Designing a minibinder for a STAS/SEC14 domain-containing protein

The starting design is a helical minibinder of 93 residues, set against a STAS/SEC14 domain-containing protein from a Bacteroidota bacterium.

Target sequence: MNHSFEINHEKKYIHYRHSGTIERQDVRRAWEQLILMPEFSRENYNLISDYRDAKFAFTTKDIPIVDSFLISLKDILKDKRNAVIVDGPNETLFSLMYETTASKKLDFHIKTFTTLESAINFLL

Starting design: MLTLDSLINVLGKIPLEERNDKEISKLIRDIAELIYEIVEESDDDEEAFEKVKKSPDILKHMEKVLKRLKKKKNKDDEEIIEKLEEFIDEFKQ

Here is the predicted structure of the unmutated complex.
């Protein structure tokens, strides 16, 4: 199993970790589980998306597909923060491009970091 | 070889504000936004890269990034600087 969720009830965030080579549909499957969690879908918990042990197998052709999926979740995502943690160059640049989708098309606040400490600070 | 994928890779090697000055990070985010917009308007990566090469805003931001990296004189940035110079030279053709 390449992904996991750990809930921090004190600070009200979900720590989503995904490892290994990740294709677009792998992220989609993780998100389909995430949106079933009442802490995310009904309560105001934020998200840490931890990709430090991951390698994205995305291409730029995946961007509009991911955009459409996120837009379909706009009501759940409203006012939420997603702190993305990355360690590789492709993962970094793709994450920065998705910050644009969030800020221009949604009320969903994505920001990219390289450390857990900085990511948690963005959520507080 | 100079491609959209290799440009994404070299830009992604530049550290974010946790380990770099905030202006470099802002410039990288601005470049990523511009690339995203071009990719959204393009049919494939080859078409997107041709548009990226002709973007005066991307070139200007890349030149500012290069200037700031050179001013820092961090030895770890030498390979990034060399690759970024290669892209800038190509964009000016």
């Amino acid at each position: 199993m390449n992904h996991s969720f750990e809930i921090n009830h004190e600070k009200k965030y979900i720590h989503y970790r995904h490892s290994g080579t990740i294709e677009r549909q792998d992220v989609r499957r993780a998100w389909e589980q995430l949106i079933l969690m009442p802490e995310f879908s009904r309560e105001n918990y934020n998200l840490i998306s931890d990709y430090r042990d991951a390698k994205f197998a995305f291409t730029t052709k995946d961007i509009p597909i991911v955009d459409s999926f996120l837009i379909s979740l706009k009501d759940i995502l409203k006012d939420k923060r997603n702190a993305v943690i990355v360690d590789g160059p492709n993962e970094t640049l793709f994450s920065l491009m998705y910050e644009t989708t969030a800020s221009k098309k949604l009320d969903f606040h994505i920001k990219t970091f390289t450390t857990l400490e900085s990511a948690i600070n963005f959520l507080l | 070889m100079l491609t959209l994928d290799s440009l994404i890779n070299v830009l992604g090697k530049i550290p974010l504000e946790e380990r770099n000055d905030k202006e470099i990070s802002k410039l990288i985010r601005d470049i990523a936004e511009l690339i995203y917009e071009i990719v959204e308007e393009s049919d494939d990566d080859e078409e997107a890269f041709e548009k990226v090469k002709k973007s005066p805003d991307i070139l200007k931001h890349m030149e500012k990034v290069l200037k700031r990296l050179k001013k820092k004189k961090n030895k770890d940035d030498e390979e990034i600087i060399e690759k970024l110079e290669e892209f800038i030279d190509e964009f000016k053709q």

The binder's first helix lies along the target's Pro89, Thr92 and Leu93. Its second crosses Leu96 and Met97, with charged target residues nearby, and its third reaches Thr60. Throughout, residues numbered 59 or higher belong to the target, and lower numbers to the binder. Every structure and binding outcome here comes from computation rather than experiment. Each variant is built from, and compared with, the working design, meaning the best so far.

1. Q: Are serine in place of Gly12, phenylalanine in place of Arg29 and leucine in place of Ala32 predicted to harm or help the complex? A: Harm, severely. No reliable binding arrangement emerges. Arg29 gives up the charge that pairs with target Glu99, and the other two positions grow beside the target's helix, but their effects cannot be separated.

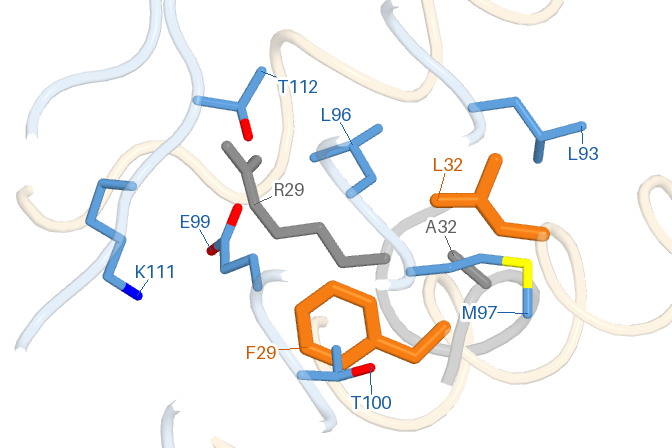
Phenylalanine at 29 and leucine at 32 near target Leu96 and Glu99, with old side chains gray, new ones orange and target residues blue. The close-ups each come from a single predicted structure, whose polar contacts are dashed; some don't hold up in repeat predictions, and the text doesn't count them.

2. Q: Is combining methionine in place of Arg19, threonine in place of Ala32 and phenylalanine in place of Tyr36 neutral for predicted binding? A: No, it is very detrimental. The model cannot place the binder with confidence. Phenylalanine lacks the hydroxyl of Tyr36, which hydrogen-bonds to target Asp67, Thr101 and Lys105, though crowding at 32 could also be responsible.

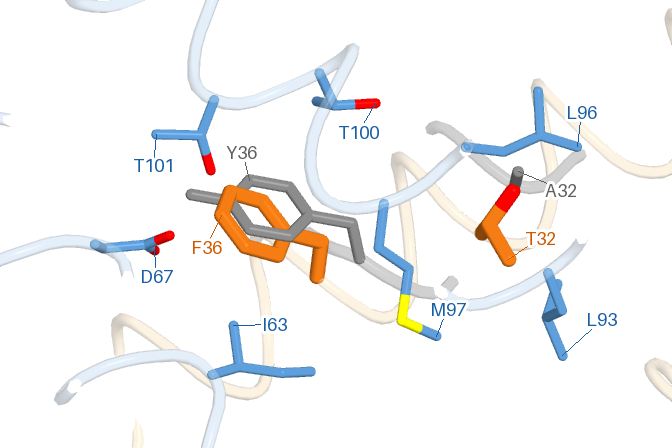
Phenylalanine at 36 and threonine at 32, with target Asp67, Leu96 and Thr101.

3. Q: True or false: leucine in place of Ile8, glycine in place of Glu33 and serine in place of Tyr36 would boost predicted affinity. A: False; it drops sharply. Leu8 adds contact with target Met97, but the salt bridge from 33 to Lys104 disappears, and Ser36 reaches only Met97. Glycine also tends to destabilize helices, another possible cost.

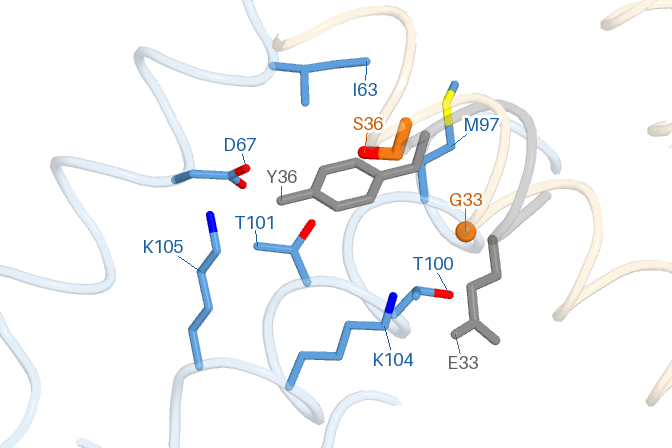
Serine at 36 and glycine at 33, with target Met97, Thr100 and Lys104.

4. Q: Can a variant with valine in place of Ile8 out-bind the working design in the model? A: No, it falls short. Valine, one carbon smaller, still rests against target Leu93, while Glu18 loses a hydrogen bond to the backbone of Thr115. These contacts do not clearly explain the decline.

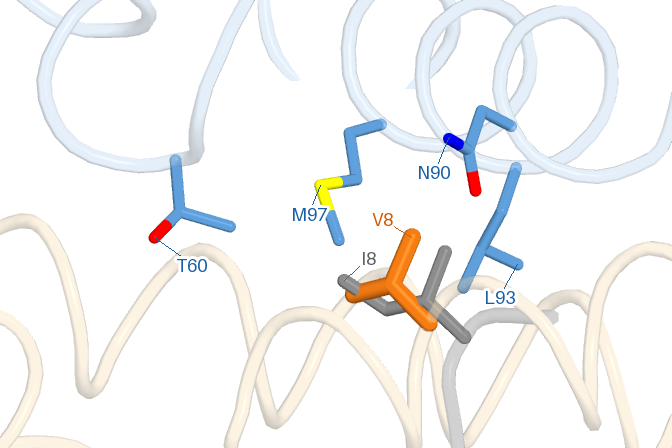
Valine at 8, with target Leu93 and Met97.

5. Q: Is tyrosine in place of Arg29 expected to be harmful or helpful? A: Very harmful. Arginine lies against target Leu96, forms a salt bridge with Glu99 and hydrogen-bonds to the backbone of Thr112. Tyrosine only grazes Glu99, Thr100 and Ser103. This lone substitution suggests that the site favors a long, flexible, positive side chain.

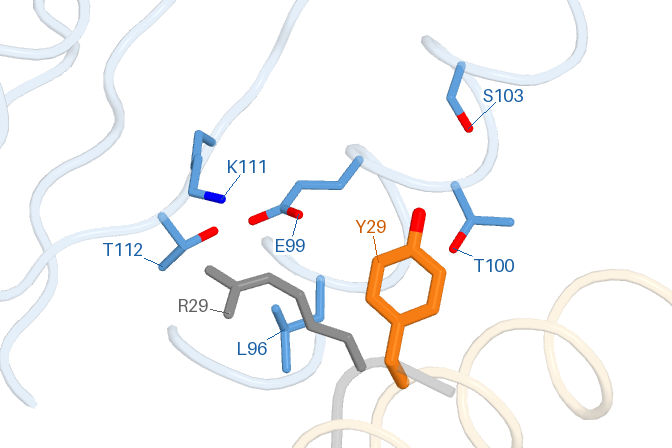
Tyrosine at 29, with target Leu96, Glu99 and Thr112.

6. Q: Is tyrosine in place of Pro15 a neutral change for computed binding? A: No, it is beneficial. Proline makes no lasting target contact, whereas tyrosine settles against Thr92 and Leu96. Binder Leu4 and Leu16 gain contacts too, although Glu18 loses its hydrogen bonds to Thr114. Covering more nonpolar surface plausibly drives the gain, and removing proline may ease the helix. Tyr15 joins the working design.

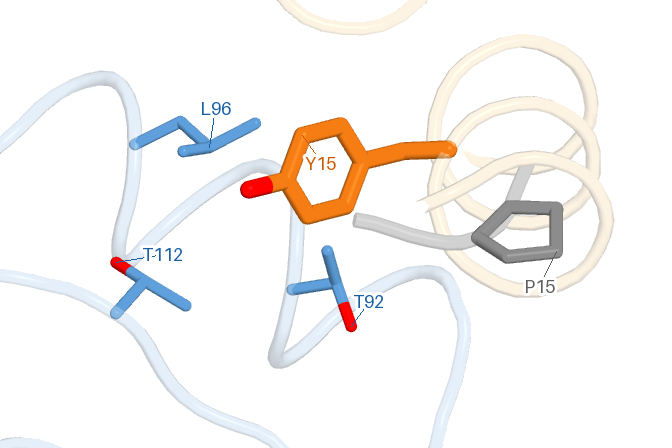
Tyrosine at 15, with target Thr92 and Leu96.

7. Q: True or false: arginine in place of Asn9, serine in place of Ala32 and aspartate in place of Val39 would raise modelled affinity. A: False; it falls steeply. Position 9 loses its hydrogen bond to target Asn90, and 32 loses touch with Leu96. Asp39 gains a hydrogen bond to Thr60, but partly burying a charge may cost more than that bond repays.

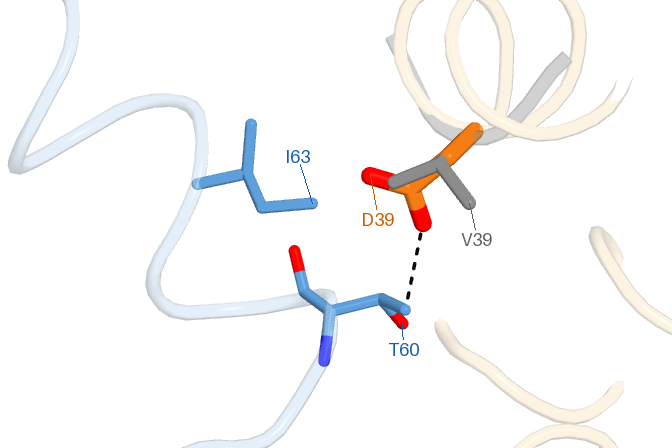
Aspartate at 39, with target Thr60 and Ile63.

8. Q: Can a variant with serine in place of Met1, valine in place of Tyr36 and methionine in place of Asp43 out-bind the working design? A: No, the prediction is roughly a tie. Val36 keeps only target Met97, shedding tyrosine's hydrogen bonds. Ser1 stays clear of the target and Met43 merely brushes Lys61. New contacts from Ile8 to Met97 and Glu33 to Lys104 may compensate.

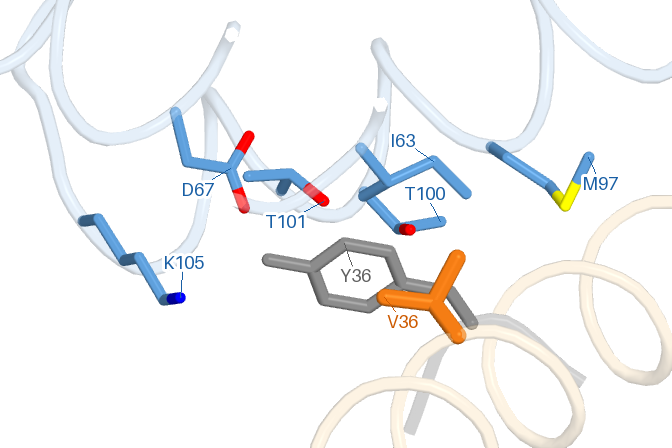
Valine at 36, with target Ile63, Asp67 and Met97.

9. Q: Are valine in place of Ile8, valine in place of Tyr36 and alanine in place of Ser42 predicted to harm or help? A: Neither; roughly neutral. Val36 again meets only target Met97, and Ala42 makes no lasting contact. Val8 now reaches Phe94 and Met97 as well as Leu93, so its effect seems to depend on context. Tyr36 appears replaceable, at least in these combinations.

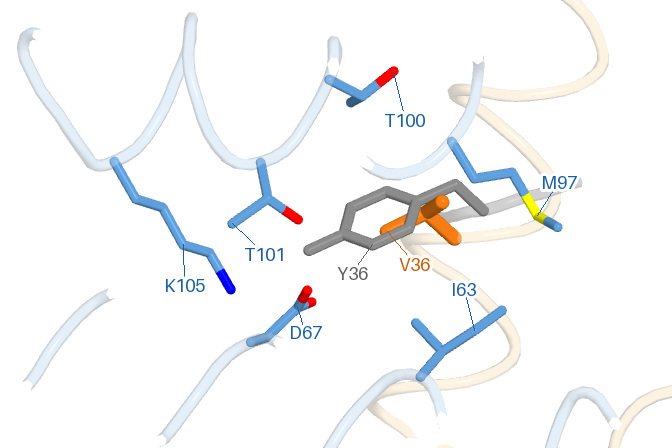
Valine at 36, with target Met97, Thr100 and Thr101.

10. Q: Is combining methionine in place of Asp43, glutamine in place of Asp45 and lysine in place of Asp57 neutral for expected binding? A: No, it is beneficial. Gln45 keeps the hydrogen bond to target Thr60 and also leans against Lys61. Ile8 and Ala32 gain Met97, while Tyr36 loses its bonds to Thr101 and Lys105. Neither Met43 nor Lys57 steadily touches the target. Glutamine's longer reach or the less negative overall charge could help, but no substitution is isolated. All three enter the working design.

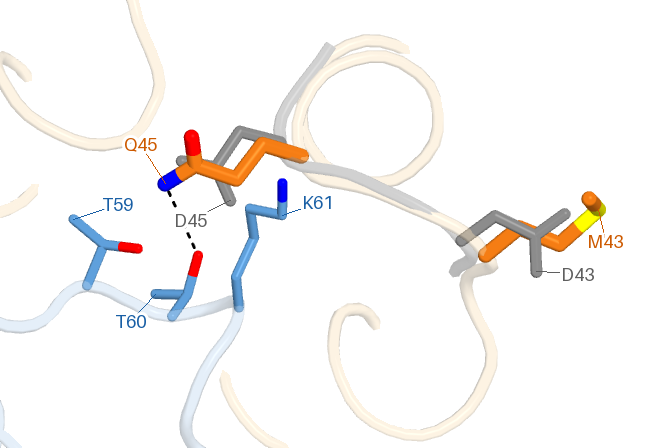
Glutamine at 45 and methionine at 43, with target Thr60 and Lys61.

11. Q: True or false: leucine in place of Asn9, tyrosine in place of Arg29 and glutamine in place of Tyr36 would boost computed affinity. A: False; it plunges. No trustworthy complex forms in the model. Leucine's side chain cannot hydrogen-bond to target Asn90, and glutamine lacks tyrosine's broad ring. Tyr29, already costly alone, could account for much of the loss.

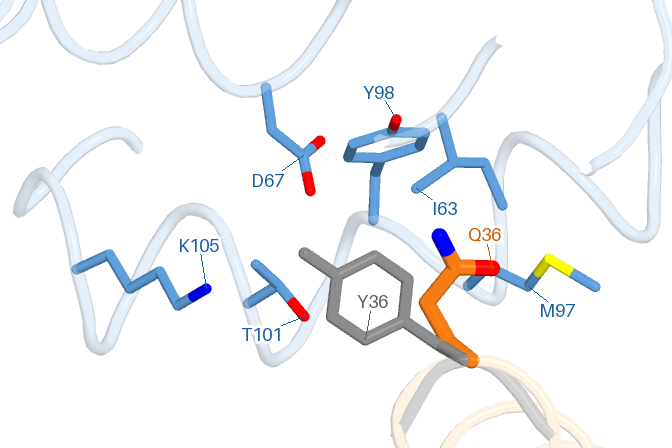
Glutamine at 36, overlaid on the working design's pose, with target Ile63, Asp67 and Met97.

12. Q: Can a variant with leucine in place of Glu40 out-bind the working design in the prediction? A: No, it about ties. Glutamate pairs with target Lys105 but sits near the like-charged Asp67. Leucine gives up both attraction and repulsion, nestling against Ile63, Pro64 and Asp67. The trade seems even, and Glu40 stays.

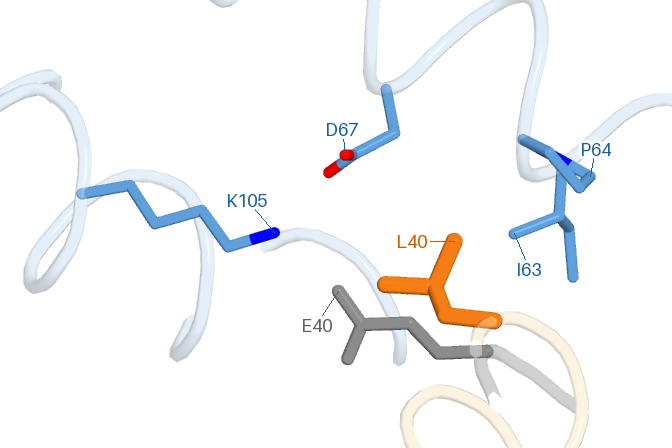
Leucine at 40, with target Ile63, Pro64, Asp67 and Lys105.

13. Q: Are asparagine in place of Tyr15, lysine in place of Tyr36 and arginine in place of Glu40 harmful or helpful to the modelled complex? A: Very harmful. Lys36 and Arg40 both form salt bridges with target Asp67, but Arg40 also sits near the positive Lys105. Asn15 still meets Thr92 and Leu96, with less nonpolar surface to offer, and Arg29 slips off Leu96. The new charge pairs apparently cannot offset the combined costs.

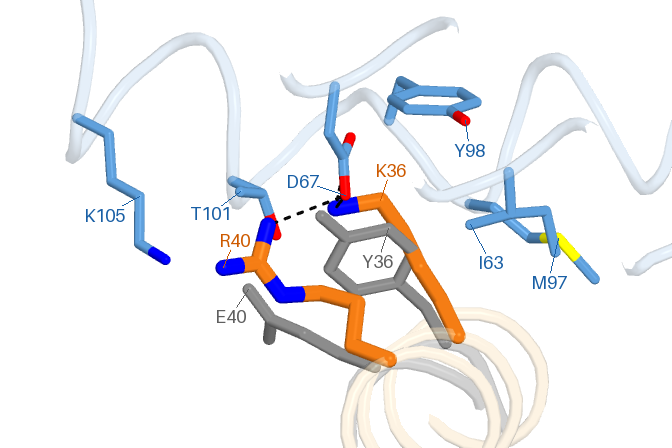
Lysine at 36 and arginine at 40, with target Asp67 and Lys105.

14. Q: Is combining histidine in place of Leu16, tryptophan in place of Ala32 and methionine in place of Tyr36 neutral for predicted binding? A: No, it is strongly detrimental. The binder finds no dependable position. Leu16 normally covers target Gly88, Pro89 and Thr92, while Ala32 fits against Leu93, Leu96 and Met97. Tryptophan probably overfills that space, though all three changes may contribute.

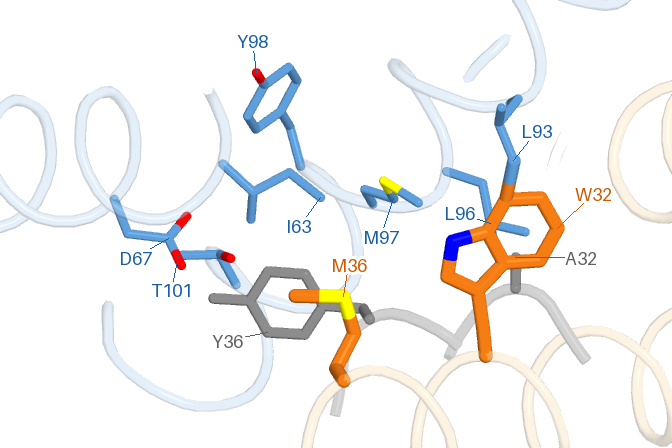
Methionine at 36 and tryptophan at 32, with target Leu93, Leu96 and Met97.

15. Q: True or false: valine in place of Arg19 would boost expected affinity. A: False; it stays about level. This loop arginine hydrogen-bonds to target Thr114, which valine scarcely reaches. A bond at the interface's edge may be worth little because water competes for it. Arg19 stays.

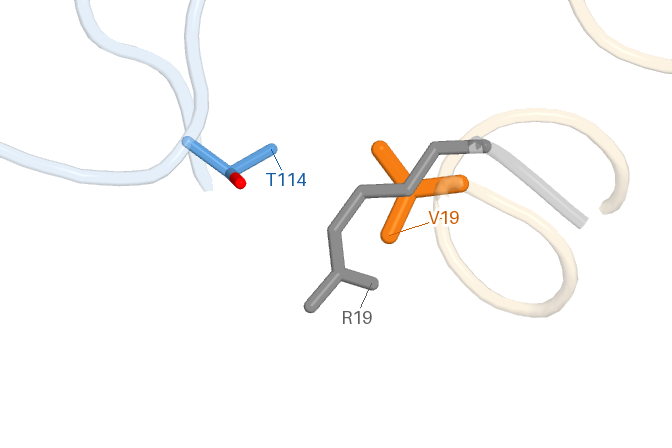
Valine at 19, with target Thr114.

16. Q: Can a variant with lysine in place of Ala32 out-bind the working design in the model? A: No, it falls far short. Lysine keeps alanine's contacts and adds hydrogen bonds to target Thr100 and the backbone of Leu96. However, Arg29 loses Leu96, and Tyr36 loses Met97 and Tyr98. A long, charged side chain probably disturbs a snug, nonpolar fit.

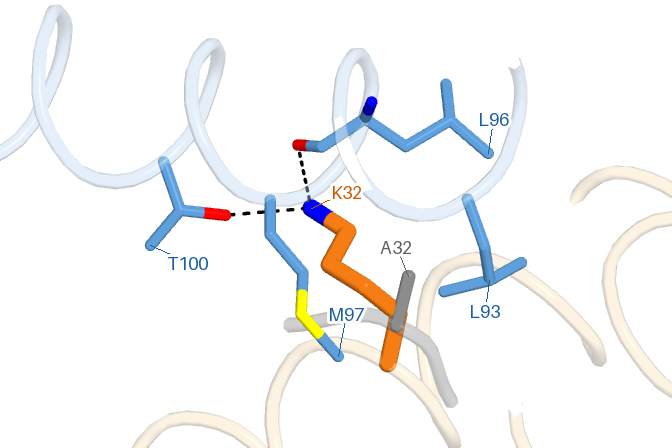
Lysine at 32, with target Leu93, Leu96, Met97 and Thr100.

The best design overall is variant 10, carrying Tyr15, Met43, Gln45 and Lys57. It is predicted to bind far better than the starting design, with a confidently modelled interface.

Final design: MLTLDSLINVLGKIYLEERNDKEISKLIRDIAELIYEIVEESMDQEEAFEKVKKSPKILKHMEKVLKRLKKKKNKDDEEIIEKLEEFIDEFKQ

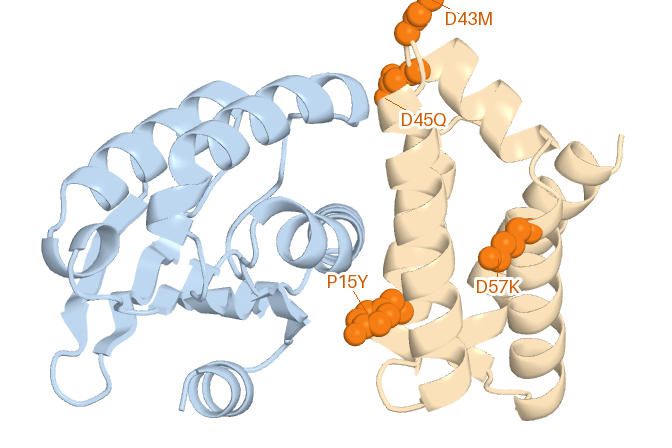
The final complex, with the target pale blue, the binder pale orange and side chains that differ from the start as orange spheres.

For this target, the predictions favor close nonpolar coverage of Leu93, Leu96 and Met97, bordered by polar contacts. Single substitutions give the clearest guidance: tyrosine at binder position 15 against target Thr92 and Leu96, arginine at 29 beside Glu99, and alanine at 32. Every variant altering position 32 fares far worse, although only lysine is tried alone. Isoleucine is the safer choice at 8.

Tyrosine at 36 spans target Ile63, Asp67 and Met97, though valine holds level in two combinations. Gln45, beside Thr60 and Lys61, is favored as a package with Met43 and Lys57. Position 19 tolerates valine, and 40 tolerates leucine. The predictions discourage an aromatic ring at 29, bulk or polarity at 32, and adding hydrogen bonds or salt bridges at the expense of nonpolar fit.